Biochemist: The target is a dehydrogenase from Bacteroidota, possibly just one domain of it.

Target sequence: MKTKKNLILTIAFLAIQITNAQTDLELITTTLNDYIEGTANGNPDKLKKAFHPDFNLYTITSDSLWIRSGREYISNVKKGEKNNRIGRIISIDYEKDAAIAKAEIIIPNWRIFTDYFLLLKYKGEWKIVHKSYTWREYPKSEK

Starting minibinder: ERKRLSFEIVKDNEDFIFIKAIAGGLGMLLLYDVKEYEMKIAVIPEEEAKKMSDEELLELVKKK

Computed backbone of the complex, before any changes:
């Protein structure tokens, strides 16, 4: 039974090494990453995971408030299509079960988006419930 | 308890963007692969992150 005793010690050691407490900060970051990767890689399942079912996104265009539902946004994602999008998280500020976050999404030769997120923790999961966003034109290079 | 982290760009090239936030007891390390559009995440204690160079932090998150 020496082999079983050594295996039990090995499993316990590995379990200690892999049992990381996922902090709310890590969970929020994962939710934001699901959005970034989901839009860049055409992955509607990651977007469904990141968005609360009642999520909407908002911007001002042509002096009007433009609103899209998360369901409409996901329905327009072409599954498996890679989009040249470079995303980075700028900041996260959270307390208890509410958070705000800021990210930048760069689409070369088109636009640089600034996304402002509101997130809530619901039933142990962090979900994006709101995105307001704006953009600037991608800088043009001279040779 | 309220937590606030601001990420800074540590290294930015045609292959990846490496950003970090070291505050609030945490070192958050994020590496975005520019070609595959995938992000790797590593979280370590703030005290450990403060003792590491940016190159050491980069190698740590690359292994995730």
């Amino acid at each position: 039974m020496k082999t079983k005793k050594n295996l039990i010690l090995t499993i316990a050691f590995l379990a200690i090494q892999i049992t990381n407490a996922q902090t709310d900060l890590e969970l929020i970051t994962t939710t934001l990453n699901d959005y970034i990767e989901g839009t860049a890689n055409g992955n509607p399942d990651k977007l469904k995971k990141a968005f609360h079912p009642d999520f909407n996104l908002y911007t001002i265009t042509s002096d009007s408030l433009w609103i899209r539902s998360g369901r409409e946004y996901i329905s327009n994602v072409k599954k498996g299509e890679k989009n040249n999008r470079i995303g980075r998280i700028i900041s996260i500020d959270y307390e208890k079960d509410a958070a705000i976050a800021k990210a930048e999404i760069i689409i070369p030769n088109w636009r640089i988006f600034t996304d402002y997120f509101l997130l809530l923790k619901y039933k142990g999961e962090w979900k994006i419930v709101h995105k307001s966003y704006t953009w600037r034109e991608y800088p043009k290079s001279e040779k | 308890e309220r937590k606030r982290l601001s990420f800074e760009i540590v290294k930015d090239n045609e292959d990846f963007i490496f950003i970090k936030a070291i505050a609030g007891g945490l070192g958050m390390l994020l590496l975005y692969d520019v070609k595959e559009y995938e992000m790797k995440i590593a979280v370590i204690p703030e005290e450990e992150a403060k003792k590491m160079s940016d190159e050491e932090l980069l190698e740590l998150v690359k292994k995730k």

Structural biologist: The structures and changes in binding we discuss are all computed, not measured.

Biochemist: What does F7V do to the binder?

Structural biologist: Predicted affinity falls, so the start remains the parent, the design we build on. Loop residue F7 lies against target I89, I90 and I92 and hydrogen-bonds to I90, backbone to backbone. Valine may be too short for this hydrophobic patch, though the variant cannot be placed reliably.

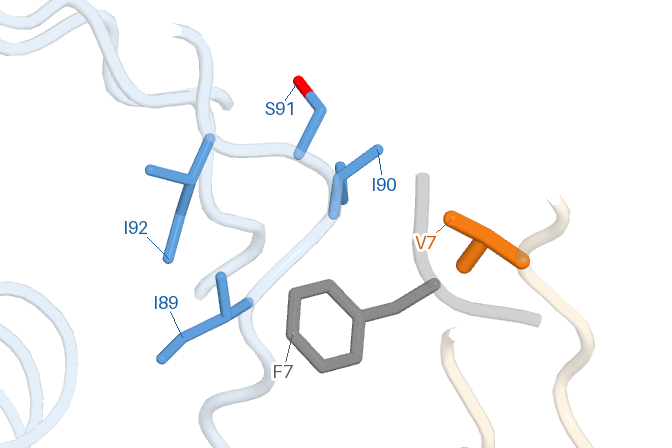
F7V overlaid on the parent's pose near target I89, I90 and I92, with the old side chain gray, the new one orange and target residues blue. Only one of the repeated predictions is pictured each time, with dashes for its possible hydrogen bonds; the description keeps to bonds found in a majority of the models.

Biochemist: What about M28L/M39S?

Structural biologist: Computed binding goes up sharply, making this the parent. On strand 4, L28 keeps target L25 but loses T29. On strand 5, S39 retains methionine's contacts and adds hydrogen bonds to target N33 and E37. A small hydroxyl plausibly suits that polar stretch of helix, but either substitution could be responsible.

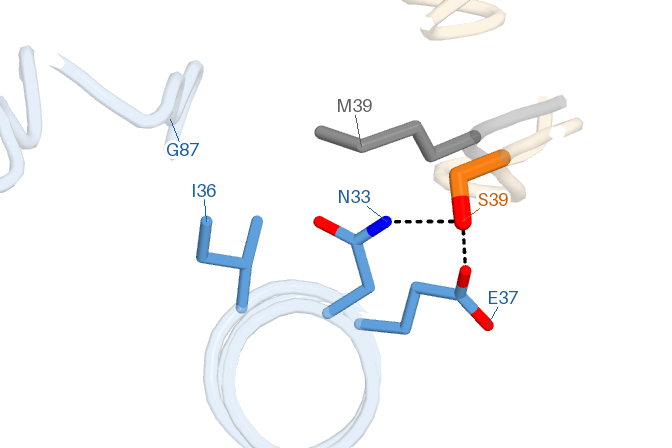
M39S beside target N33 and E37.

Biochemist: And E1W, at the N-terminus?

Structural biologist: The predicted effect is negative, so E1 stays. Glutamate only grazes target Y94, E95 and K96, and tryptophan grazes the first two. Binder E36 gains a salt bridge to target K82, so the contacts don't explain the decline.

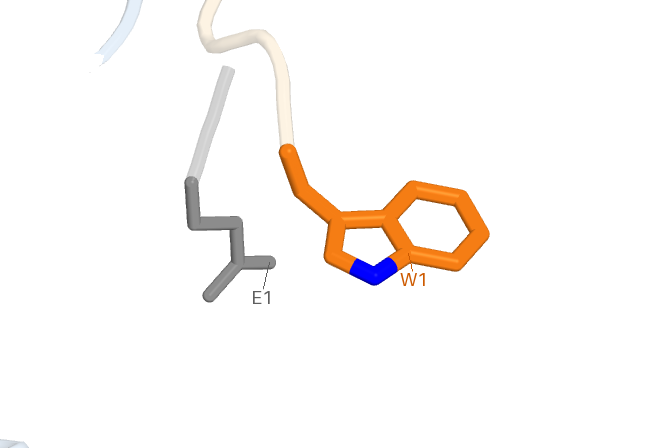
E1W in close-up.

Biochemist: How does I9D/Y37L fare?

Structural biologist: Predicted affinity falls steeply, and the pair is dropped. On strand 2, D9 replaces packing against target R88 with a salt bridge. On strand 5, Y37 spans target A40, N41 and K82 through N84, whereas leucine keeps only A40 and the backbone hydrogen bond to N41. Lost packing at either site may outweigh the new charge pair.

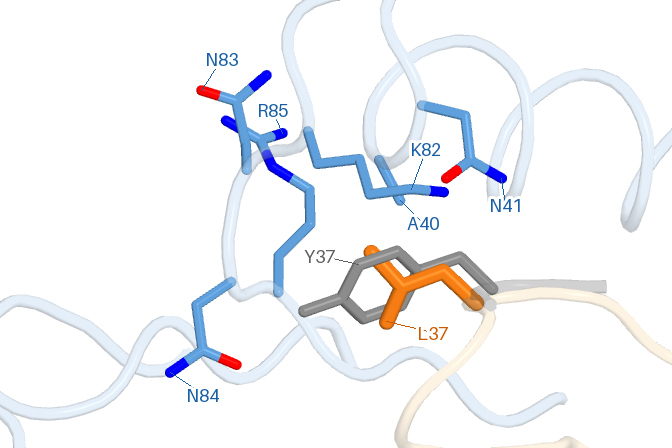
Y37L among target A40, N41 and K82 through R85.

Biochemist: What happens with Y37R alone?

Structural biologist: Computed binding holds about level, and the parent keeps tyrosine. Arginine covers target A40, N41, K82 and N83 and hydrogen-bonds to the N83 backbone, while binder S39 loses its side-chain hydrogen bonds. A long side chain with a flat, polar end can apparently stand in for the ring.

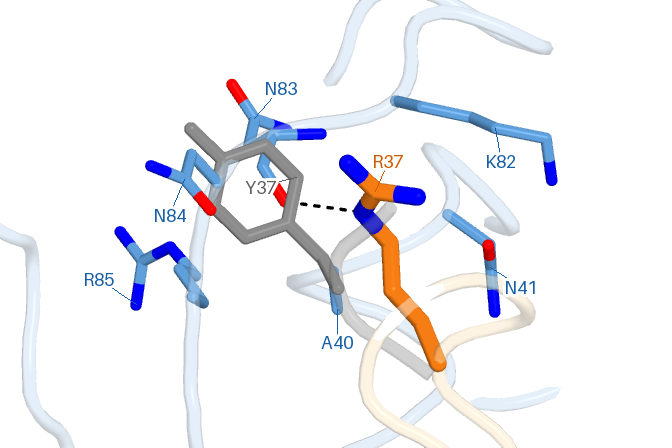
Y37R with target A40, N41, K82 and N83.

Biochemist: And reversing a charge with R2E?

Structural biologist: The predicted effect is strongly negative, so R2 remains. This loop arginine forms a salt bridge with target D93 and rests against E95. Glutamate would probably be repelled by both, although its pose is too uncertain to read.

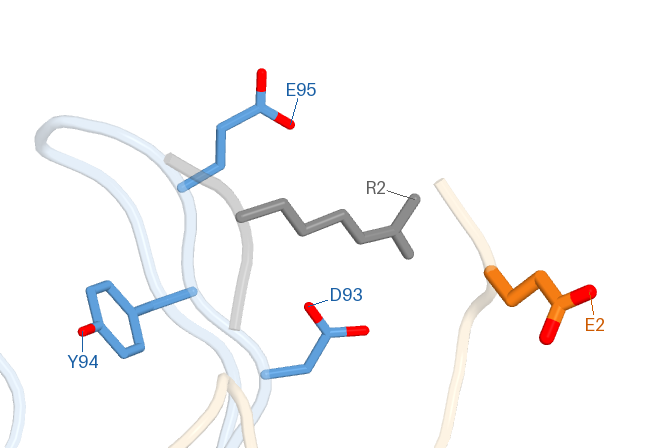
R2E overlaid on the parent's pose beside target D93, Y94 and E95.

Biochemist: What comes of V34K?

Structural biologist: Predicted affinity rises, and K34 joins the parent. Both side chains touch target I86 from a binder loop, and binder S39 loses its side-chain hydrogen bonds, so the contacts offer no clear reason for the gain.

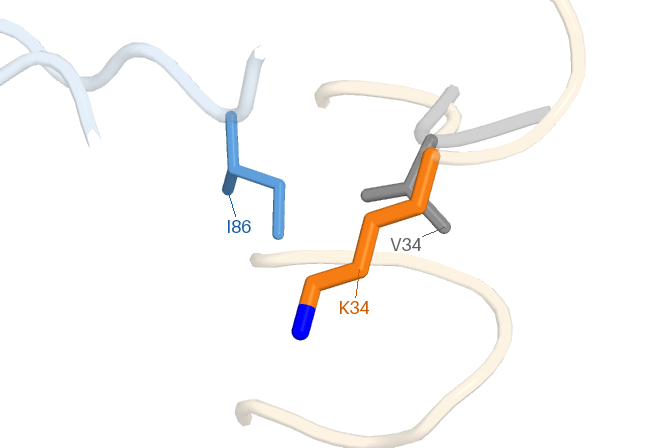
V34K next to target I86.

Biochemist: How about L5F, on strand 1?

Structural biologist: Computed binding goes up, and F5 is carried forward. It preserves leucine's contact with target L25 and backbone pairing with I92, and also reaches Y94. The larger ring seems to bridge the target's helix and strand. Elsewhere, binder L26 gains target T23 and L25, while binder L30 loses target T29 and I89.

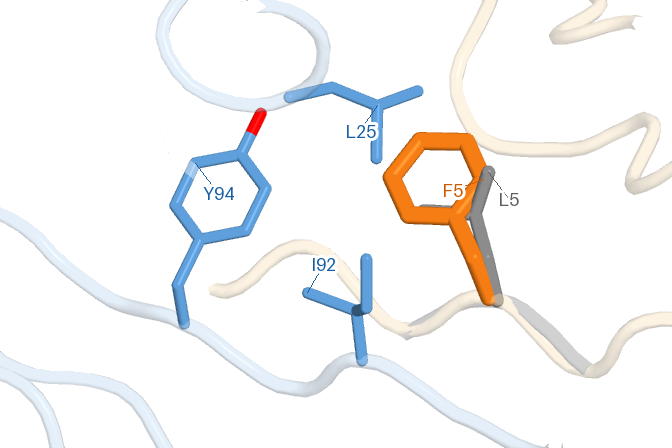
L5F with target L25, I92 and Y94.

Biochemist: What does F7L/I9M do?

Structural biologist: The predicted effect is positive, giving a new parent. L7 keeps target I89, I90 and the backbone bond, trading I92 for S91. M9 lies along target R88 as isoleucine does, and binder L30 regains its contacts. These flexible hydrophobic side chains may fit the target strand better, but this step cannot separate their contributions.

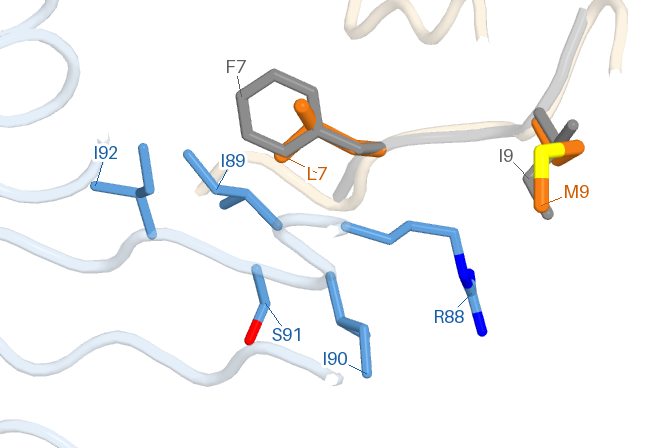
F7L/I9M along target R88 through I92.

Biochemist: And I41F, on strand 5?

Structural biologist: Predicted affinity is essentially unchanged, so I41 stays. Isoleucine touches target T29 and T30, while phenylalanine touches E26 and T29, and binder L30 loses its packing. The extra bulk appears merely to redistribute contact along the helix.

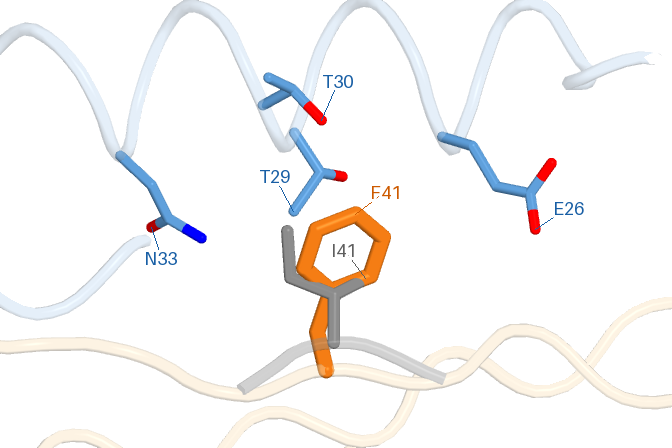
I41F beside target E26, T29 and T30.

Biochemist: Where does E1Y/S39A lead?

Structural biologist: Computed binding goes down, and neither is kept. Y1, like glutamate, hardly meets the target. A39 retains serine's packing on target N33 and backbone bond to E37. Losing the hydroxyl might matter, but its hydrogen bonds come and go between models, and an aromatic residue at position 1 is also suspect after E1W.

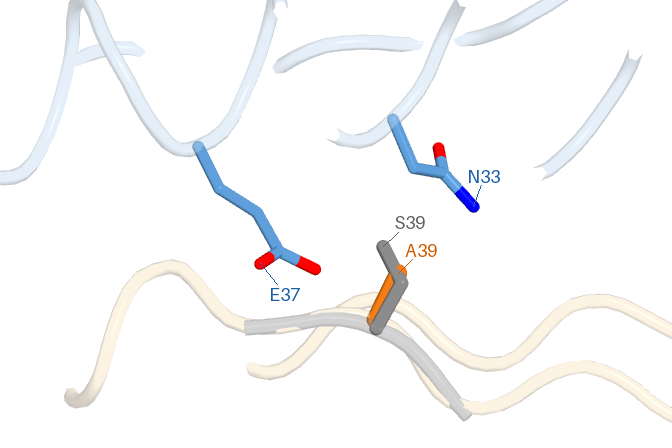
S39A near target N33 and E37.

Biochemist: What about F5Y/Y37K?

Structural biologist: Predicted affinity falls, leaving the parent in place. Y5 makes the same contacts as phenylalanine. K37 keeps target A40 and the backbone bond to N41 and picks up N83, but gives up packing on N41, K82 and N84. That narrower coverage could be the cost, as could a hydroxyl in the hydrophobic site at position 5.

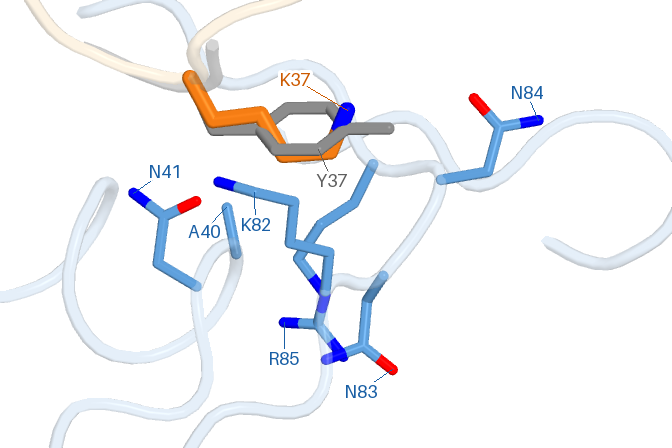
Y37K among target A40, N41 and K82 through R85.

Biochemist: And K3A, on strand 1?

Structural biologist: Its predicted effect is negative, so lysine is retained. Both residues touch target Y94 and pair with its backbone, leaving the result unexplained by contacts. Lysine's charge might complement the nearby target acids D93 and E95.

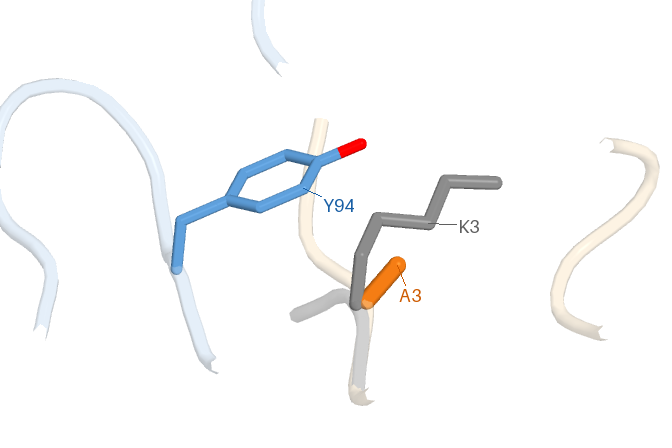
K3A beside target Y94.

Biochemist: What does E1K do?

Structural biologist: Computed binding barely moves, and E1 stays. Lysine only brushes target Y94 and E95, much as glutamate does, suggesting that charge matters little at this end position.

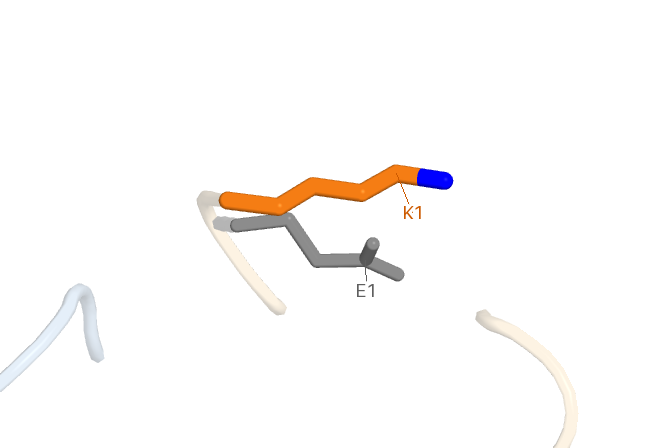
E1K in close-up.

Biochemist: How does Y32A/E38A turn out?

Structural biologist: Predicted affinity falls a long way, and both are discarded. From strand 4, Y32 nestles against target I36, R85 and I86 and hydrogen-bonds to the R85 backbone, while alanine makes no lasting contact. Binder position 38, on strand 5, is peripheral either way. Losing tyrosine is the likelier cause, though it isn't isolated.

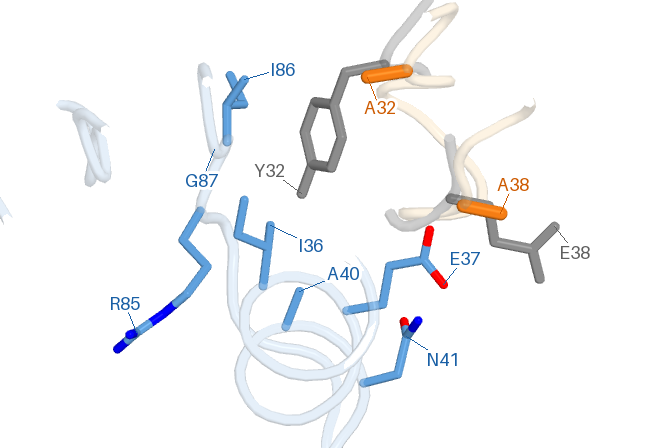
Y32A/E38A with target I36, E37, N41, R85 and I86.

Biochemist: And L30W/K34L?

Structural biologist: Computed binding goes down, so the parent stands. On strand 4, W30 keeps target I89, exchanges T29 for N33 and R88, and hydrogen-bonds to N33. However, binder L7, M9 and I17 lose target S91, R88 and I86, respectively, which suggests crowding. L34 still touches target I86, but replaces a lysine favored earlier and may share the blame.

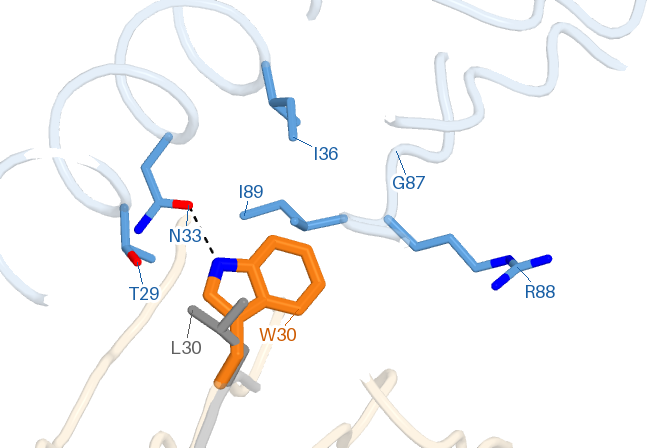
L30W among target T29, N33, R88 and I89.

Biochemist: What happens with L7Y?

Structural biologist: The predicted effect is large and negative, so leucine stays. Tyrosine keeps target I89 and the backbone bond to I90 and adds a hydrogen bond to T29, but loses packing on I90 and S91. Binder L26, L30 and I41 each lose a contact too. Since phenylalanine is tolerated here, accommodating the hydroxyl may be what disturbs the fit.

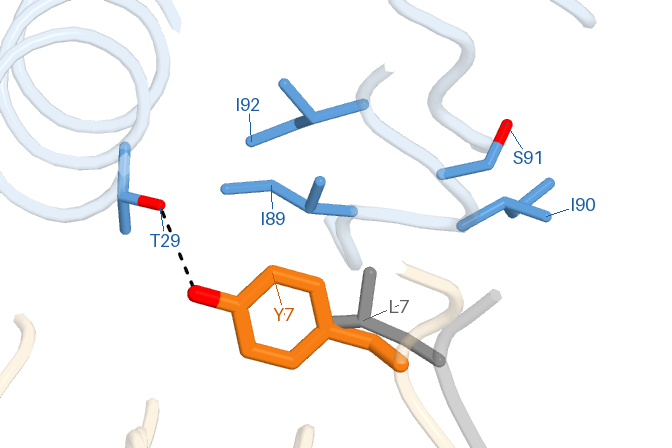
L7Y with target T29, I89, I90 and S91.

Biochemist: Which design ranks highest overall?

Structural biologist: The one carrying L5F/F7L/I9M/M28L/V34K/M39S. Its predicted affinity is far above the start's, and its interface is modelled with confidence.

Final sequence: ERKRFSLEMVKDNEDFIFIKAIAGGLGLLLLYDKKEYESKIAVIPEEEAKKMSDEELLELVKKK

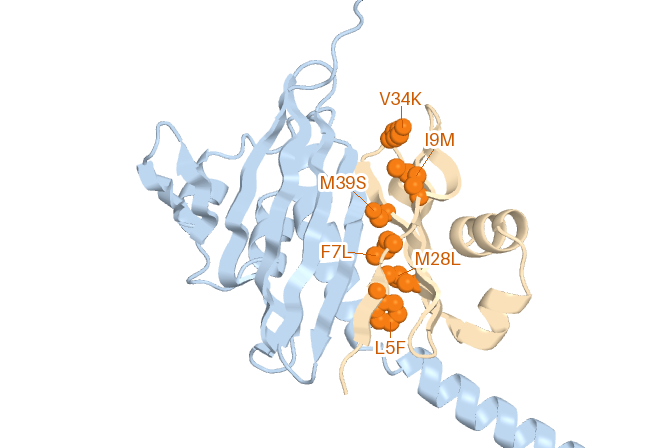
The final complex, with the target pale blue, the binder pale orange and side chains that differ from the start as orange spheres.

Biochemist: So what does this target want from a binder?

Structural biologist: The predictions favor backbone pairing from binder positions 3, 5 and 7 to target Y94, I92 and I90, supported by hydrophobic packing. That means phenylalanine at 5, and leucine at 7 together with methionine at 9. Near target D93 and E95, they favor arginine at binder position 2 and lysine at 3.

Across the target's helix and neighboring loop, they favor a binder with leucines at 28 and 30, tyrosine at 32, lysine at 34, tyrosine or arginine at 37, and serine at 39. The evidence for 9, 28, 30, 32 and 39 comes only from paired substitutions.

They disfavor glutamate at 2, alanine at 3, valine or tyrosine at 7 and tryptophan at 1, and, less certainly, bulk at 30 or smaller side chains at 32 and 37. In these models, a new hydrogen bond or salt bridge is generally a poor trade for lost packing.